The target was the lasso peptide biosynthesis PqqD family chaperone from Micromonospora ureilytica.

Target sequence: MTLSLRRDVVLNEVDDGLVLLDERTGRYWHLNGTAEQMLRELLAGHSPAETAHRLTAVPANDAPVDDEFRNRVTADVQAFVDGLVRAKLVTT

Starting nanobody, numbered sequentially along the chain: QVQLQESGGGLVQPGGSLRLSCAASGFTFSNYDMRWYRQAPGEEREFVAFISLYGFNTNYADSVKGRFTISRDNGKNTLYLQMNSLKPEDTAVYFCVASGLFDPPSWGQGTQVTVSS

Predicted starting complex, target first:
Amino acid sequence: MTLSLRRDVVLNEVDDGLVLLDERTGRYWHLNGTAEQMLRELLAGHSPAETAHRLTAVPANDAPVDDEFRNRVTADVQAFVDGLVRAKLVTT
Amino acid sequence: QVQLQESGGGLVQPGGSLRLSCAASGFTFSNYDMRWYRQAPGEEREFVAFISLYGFNTNYADSVKGRFTISRDNGKNTLYLQMNSLKPEDTAVYFCVASGLFDPPSWGQGTQVTVSS
Repeated sequence: MTLSLRRDVVLNEVDDGLVLLDERTGRYWHLNGTAEQMLRELLAGHSPAETAHRLTAVPANDAPVDDEFRNRVTADVQAFVDGLVRAKLVTT
Repeated sequence: QVQLQESGGGLVQPGGSLRLSCAASGFTFSNYDMRWYRQAPGEEREFVAFISLYGFNTNYADSVKGRFTISRDNGKNTLYLQMNSLKPEDTAVYFCVASGLFDPPSWGQGTQVTVSS
């Protein structure tokens, strides 16, 4: 899946995440830091599963993240994409 | 409705330690990124520490790296800040800040930390 911002959507970095502004409608969304990371990974071409892996990466001497939890995070990333599409912020 | 209540502040000598807590209610804590900010009198609010909703990404202001540790306990709906090797310049009101994926940040009322002999 290749995800792109719609051409009228602009990004502004803020201290606690990202603001997406749709310049056609004037609507805006605050994305927290985790949502910002999801968006940046997806725009870079990573799949939802690859994005979930990056969101749950741990230092080598920490306990590994189990597959059930990572599958939950993958589903969260997929739901995030669906939300962006529904809000007409991105194209696939 | 997001509610955040900080505690654990107080007066401590230089070199001492404090552990701040932030009790969260009115939202699903595990779905929120959490931050600590601080504000000294006459200064702008300053970022201190960040922990993601999944708990795996943390970040710190350069001024506190190696001395402060952010953590969260989703079972207790509580955010923590362990502050070690405290300095007079750490004196400030410390704020707990929560944000969901699509939500603007919500702020607690703050807890005072004073580092003085």

All structures and binding effects were computed rather than measured, and may be mistaken.

## Mutant 1: L101N

With L101N, the binder was predicted to hold the target less firmly than the starting design, the first reference. In CDR3, Leu101 had made a backbone-to-backbone hydrogen bond with target Asn32 and rested against Thr34 and Ala35. The mutant could not be placed reliably, perhaps because a polar amide suited this surface poorly.

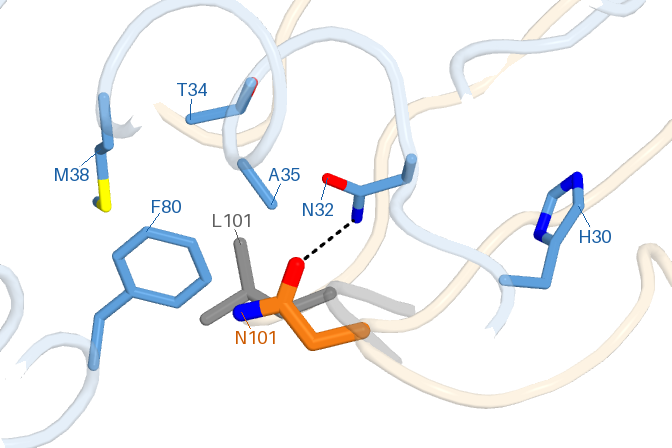
L101N, with the old side chain gray, the new one orange, and target residues including Asn32, Thr34 and Ala35 blue. Each close-up shows one of several predicted models, with close polar atoms joined by dashes; only those that persist from model to model count as bonds in the text.

## Mutant 2: N31S and P104E

The N31S/P104E mutant looked like a worse binder than the reference in the model. In CDR1, Asn31 had grazed target Arg72, whereas serine made no lasting contact. In CDR3, Glu104 lay against target His30, as proline had, and added a hydrogen bond to Tyr28. Neither mutation could be blamed individually.

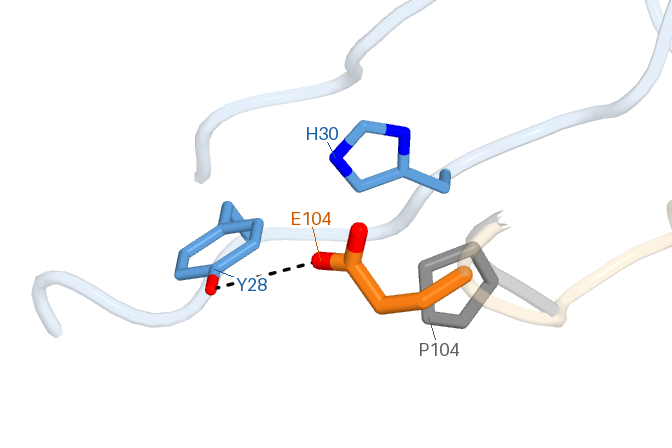
P104E beside target Tyr28 and His30.

## Mutant 3: G100R

Binding was computed for G100R, and the mutation hurt it. The backbone of CDR3 Gly100 had hydrogen-bonded to target Asn32, but arginine left the binding position uncertain. Glycine's small size and conformational freedom may have allowed that close approach.

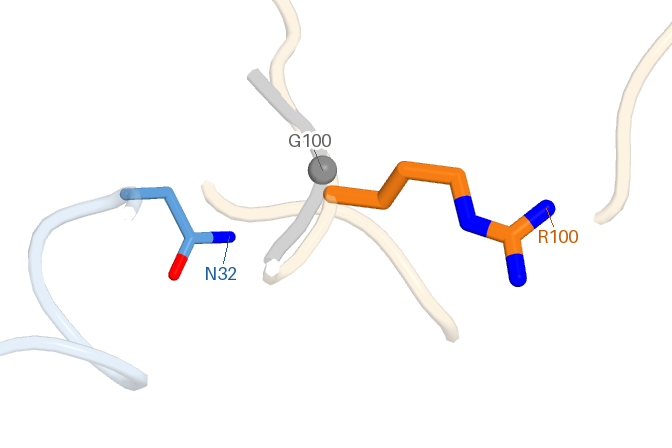
G100R beside target Asn32.

## Mutant 4: P105Y

The prediction for P105Y was a large reduction in affinity. CDR3 Pro105 had rested against the target's loop residue Asp16, and no dependable complex emerged with tyrosine. Proline restricts the backbone, so it may also have supported the shape of CDR3.

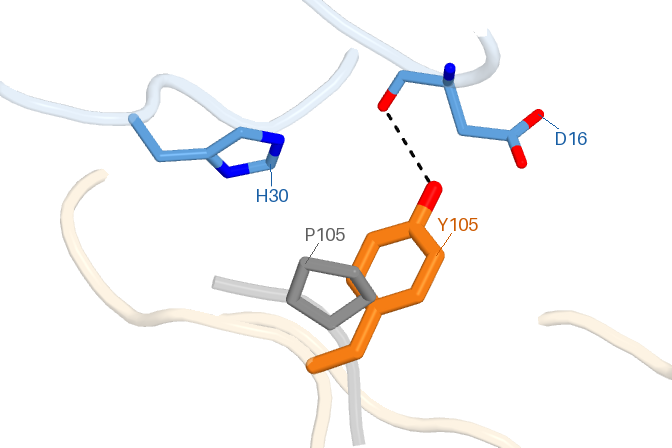
P105Y near target Asp16 and His30.

## Mutant 5: F56N

Following F56N, the binder was expected to bind more tightly. CDR2 Phe56 had lain against target Thr56, Val58, Val65 and Phe69. Asparagine kept the Val58 contact and hydrogen-bonded to the backbone of Leu55 and Val58, where a helix gave way to a loop. Exposed backbone there probably favored an amide over a ring. Elsewhere, binder Asn31 gained a hydrogen bond to target Arg72. This mutant became the reference.

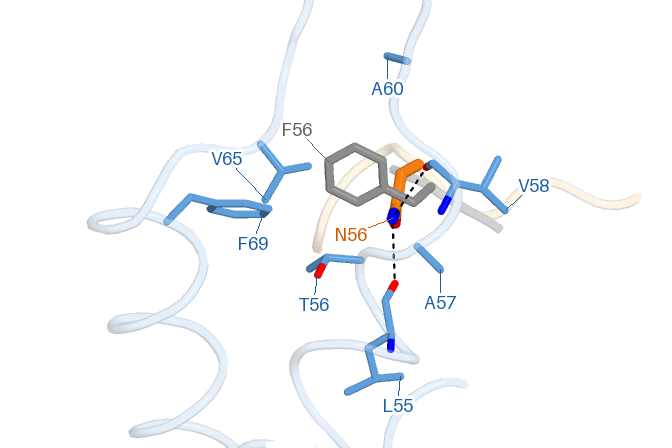
F56N among target Leu55, Thr56, Val58 and Phe69.

## Mutant 6: S52N and L101F

With S52N and L101F, the modelled binder held the target more firmly. CDR2 position 52 only brushed target Thr34, before and after. Phe101 retained leucine's backbone bond to target Asn32 and its contacts with Thr34, Ala35 and Met38, while also reaching Asp76. The ring may have filled the space between helices better, although its effect was not isolated. Both mutations were carried forward.

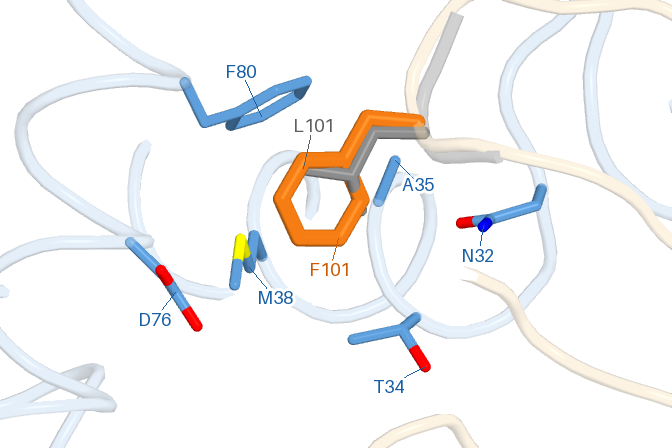
L101F among target Asn32, Thr34, Ala35, Met38 and Asp76.

## Mutant 7: L53K

The L53K mutant looked weaker than the reference in the prediction. Like leucine, CDR2 Lys53 touched target Thr34, and it added a salt bridge to Asp76. Meanwhile, binder Phe101 exchanged its contact with Asp76 for one with Phe80. The salt bridge may not have repaid the cost of stripping water from charged groups.

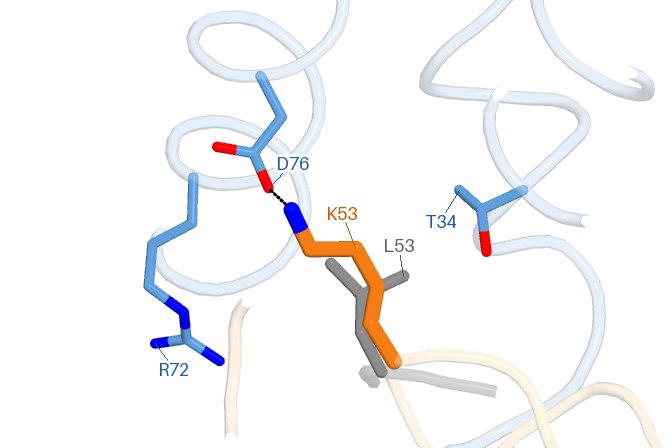
L53K near target Thr34, Arg72 and Asp76.

## Mutant 8: G100L and F101I

Binding was modelled for G100L with F101I, and it suffered greatly. Both CDR3 positions kept their backbone bonds to target Asn32. However, Ile101 touched Ala35 and Phe80, giving up phenylalanine's contacts with Thr34, Met38 and Asp76. Poorer packing, crowding at position 100, or both could have been responsible.

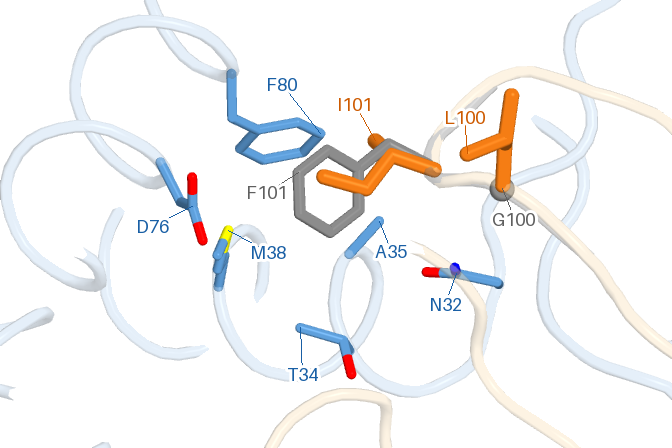
G100L and F101I near target Asn32, Thr34, Met38, Asp76 and Phe80.

## Mutant 9: N56F

N56F was predicted to be strongly affinity-reducing. Restoring the binder's phenylalanine replaced the hydrogen bond to the backbone of target Leu55 with packing against Leu55, Thr56, Val58 and Phe69. Binder Phe101 also lost touch with target Asp76. The reversal supported the inference that backbone hydrogen bonding mattered more here than nonpolar bulk.

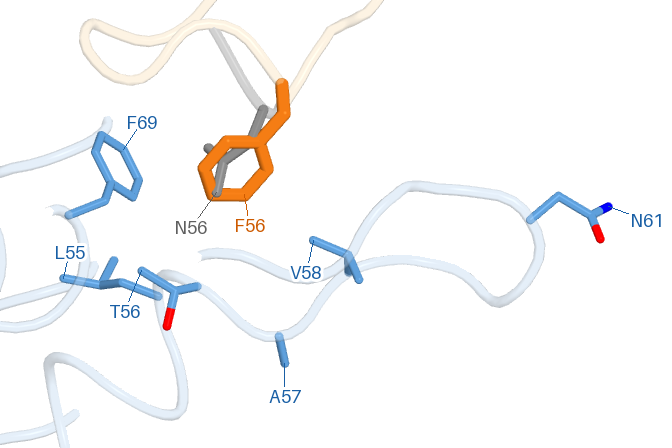
N56F among target Leu55, Thr56, Val58 and Phe69.

## Mutant 10: P104K

Following P104K, the binder was expected to bind about as tightly as the reference. Pro104 had only skimmed target His30. Lysine lay against His30 and Tyr28 and hydrogen-bonded to the latter, while binder Pro105 lost its His30 contact. These changes may have offset one another, and the reference stayed unchanged.

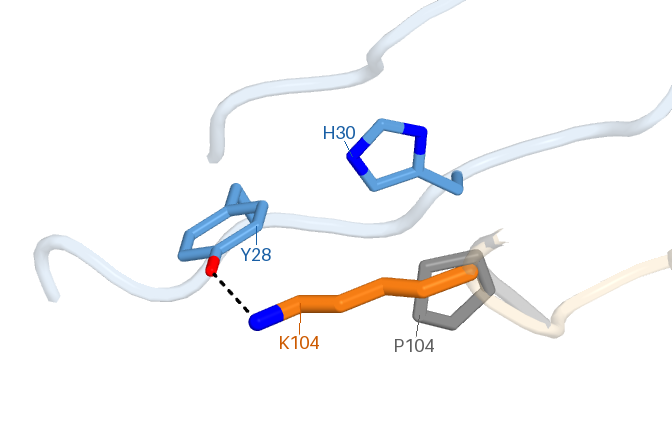
P104K beside target Tyr28 and His30.

## Mutant 11: N31Y

With N31Y, the binder's predicted hold loosened. Tyrosine leaned against target Arg72 but lacked the hydrogen bond that Asn31 had made. The backbone-to-backbone bond with target Asn32 also shifted from binder Phe101 to Gly100. The amide seemed to suit Arg72 better than the ring did.

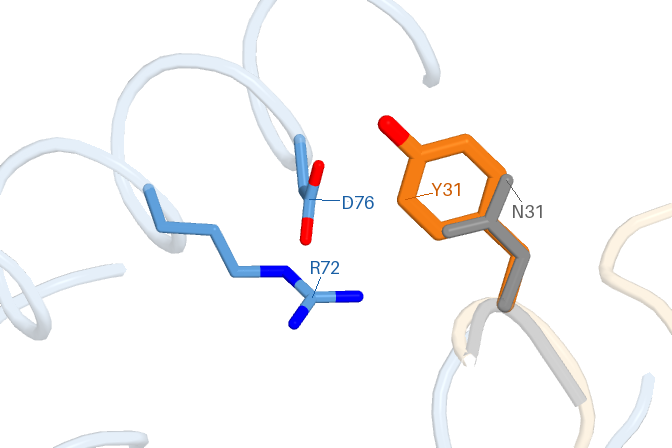
N31Y near target Arg72 and Asp76.

## Mutant 12: D33N and N52F

The D33N/N52F mutant looked like a far worse binder in the model and had no trustworthy placement. CDR1 Asp33 had touched target Asn32 and hydrogen-bonded to Thr34 and the backbone of Gly33 and Thr34, whereas Asn52 had scarcely reached Thr34. Aspartate often stabilizes the start of a helix, so losing its charge could have mattered, as could the bulk of Phe52.

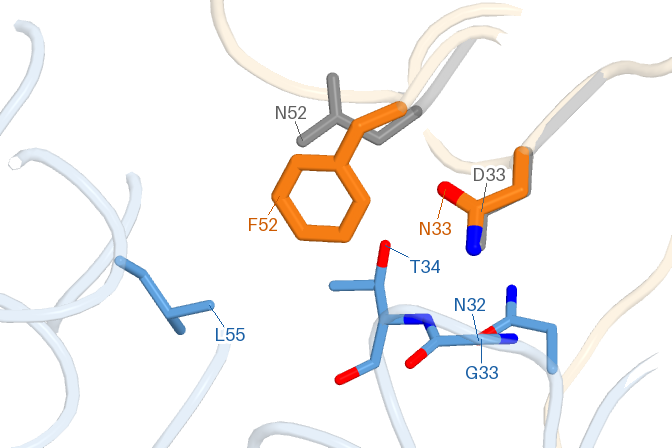
D33N and N52F laid onto the reference's pose, near target Asn32, Gly33, Thr34 and Leu55.

## Mutant 13: Y54W

Binding was computed for Y54W, and the mutation helped. CDR2 Tyr54 had nestled against target Phe69, Arg72, Val73 and Asp76, hydrogen-bonding to Asp76. Tryptophan preserved all of this and also reached Thr34 and Leu55. Its larger ring system probably filled the space between helices more completely while still offering a hydrogen-bond donor. This mutant became the reference.

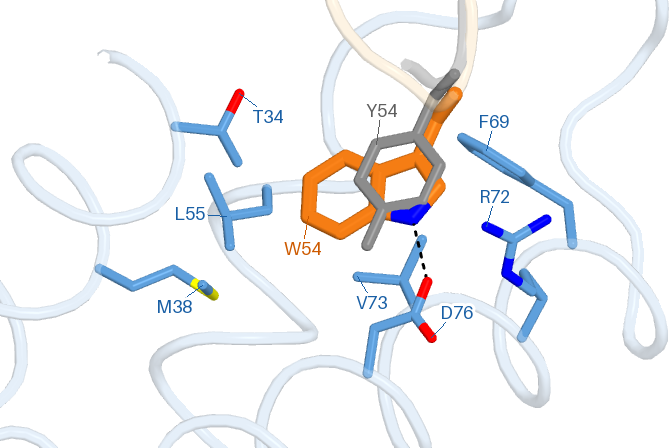
Y54W among target Thr34, Leu55, Phe69, Arg72, Val73 and Asp76.

## Mutant 14: D33T and R35Y

Together, D33T and R35Y were predicted to cut affinity sharply. In CDR1, Thr33 hydrogen-bonded to target Asn32 and Thr34 but lost aspartate's bond to the Thr34 backbone. Tyr35 replaced arginine's salt bridge to target Asp16 with bonds to the backbone of Asp16 and Gly33. Binder Asp103 also lost its backbone pairing with target His30. Neutral hydrogen bonds apparently failed to compensate, though the two mutations could not be separated.

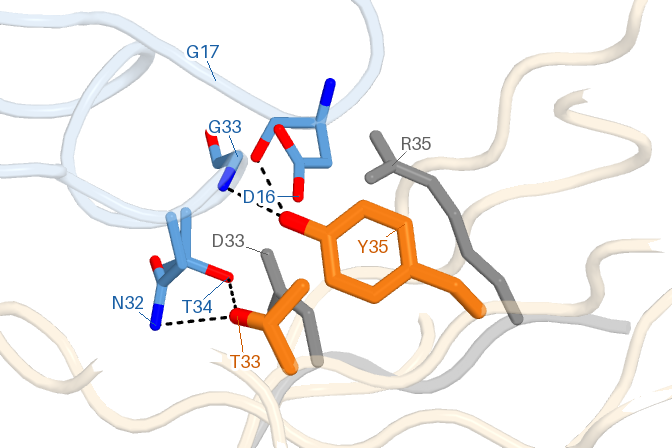
D33T and R35Y near target Asp16, Asn32, Gly33 and Thr34.

## Mutant 15: N57K

Following N57K, expected binding remained about the same. At this CDR2 position, both asparagine and lysine made only glancing contact with target Gln37, probably too little for the added charge to matter. The mutation was not kept.

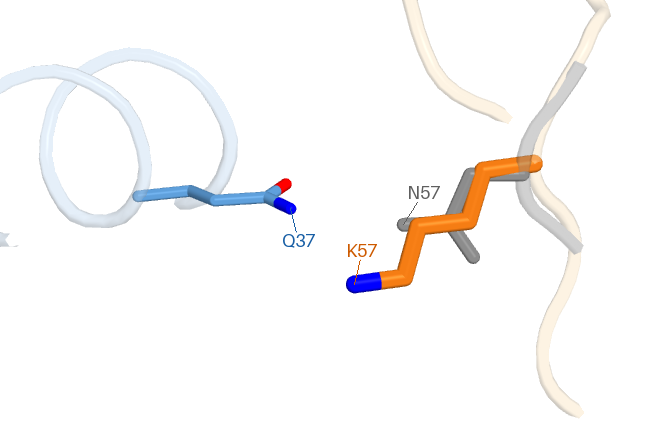
N57K beside target Gln37.

## Mutant 16: L53K

With L53K, now alongside Trp54, the binder was predicted to hold the target much less firmly. Lysine again kept leucine's contact with target Thr34 and formed a salt bridge to Asp76. However, binder Asn31 and Trp54 both lost their contacts with target Arg72. On both backgrounds, lysine appeared to unsettle its neighbors for too little return.

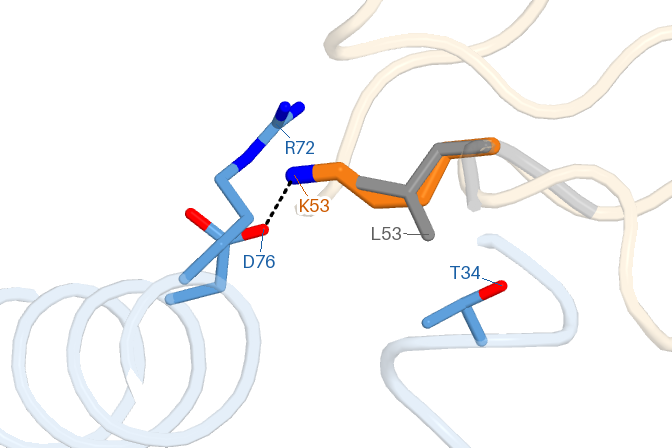
L53K near target Thr34, Arg72 and Asp76.

## What the predictions favored

The best design was mutant 13, carrying S52N, Y54W, F56N and L101F. It had a confidently modelled interface and was predicted to bind far better than the start.

Final sequence: QVQLQESGGGLVQPGGSLRLSCAASGFTFSNYDMRWYRQAPGEEREFVAFINLWGNNTNYADSVKGRFTISRDNGKNTLYLQMNSLKPEDTAVYFCVASGFFDPPSWGQGTQVTVSS

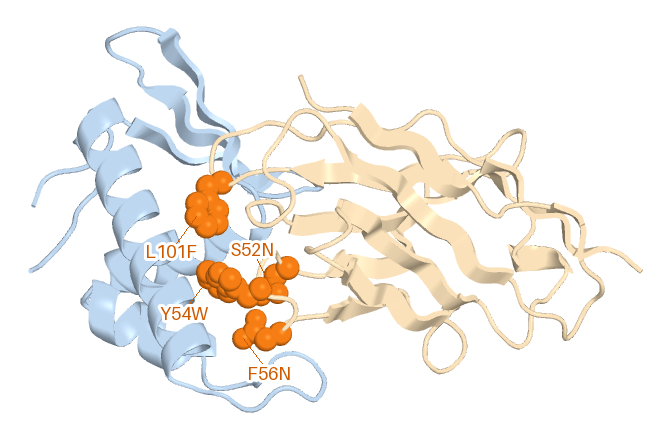
The final complex, with the target pale blue, the binder pale orange and the mutated side chains as orange spheres.

The predictions favored aromatic side chains against the target's helices: Trp54 by Leu55, Phe69, Val73 and Asp76, Phe101 by Ala35, Met38 and Phe80, and the untested Phe102 by Leu31, Phe80 and Leu84. Polar groups supplied the rest, with binder Asn56 meeting the backbone of target Leu55 and Val58, Asn31 meeting Arg72, Asp33 meeting Thr34, and Arg35 meeting Asp16. The CDR3 backbone bonded to target Asn32 and His30.

Lysine was tolerated at binder positions 57 and 104, without predicted gain. The models argued against rings at 31 and 56, lysine at 53, asparagine at 101, and replacing Gly100 or Pro105. With less certainty, since these mutations came in pairs, they also favored leaving Asp33 and Arg35 alone.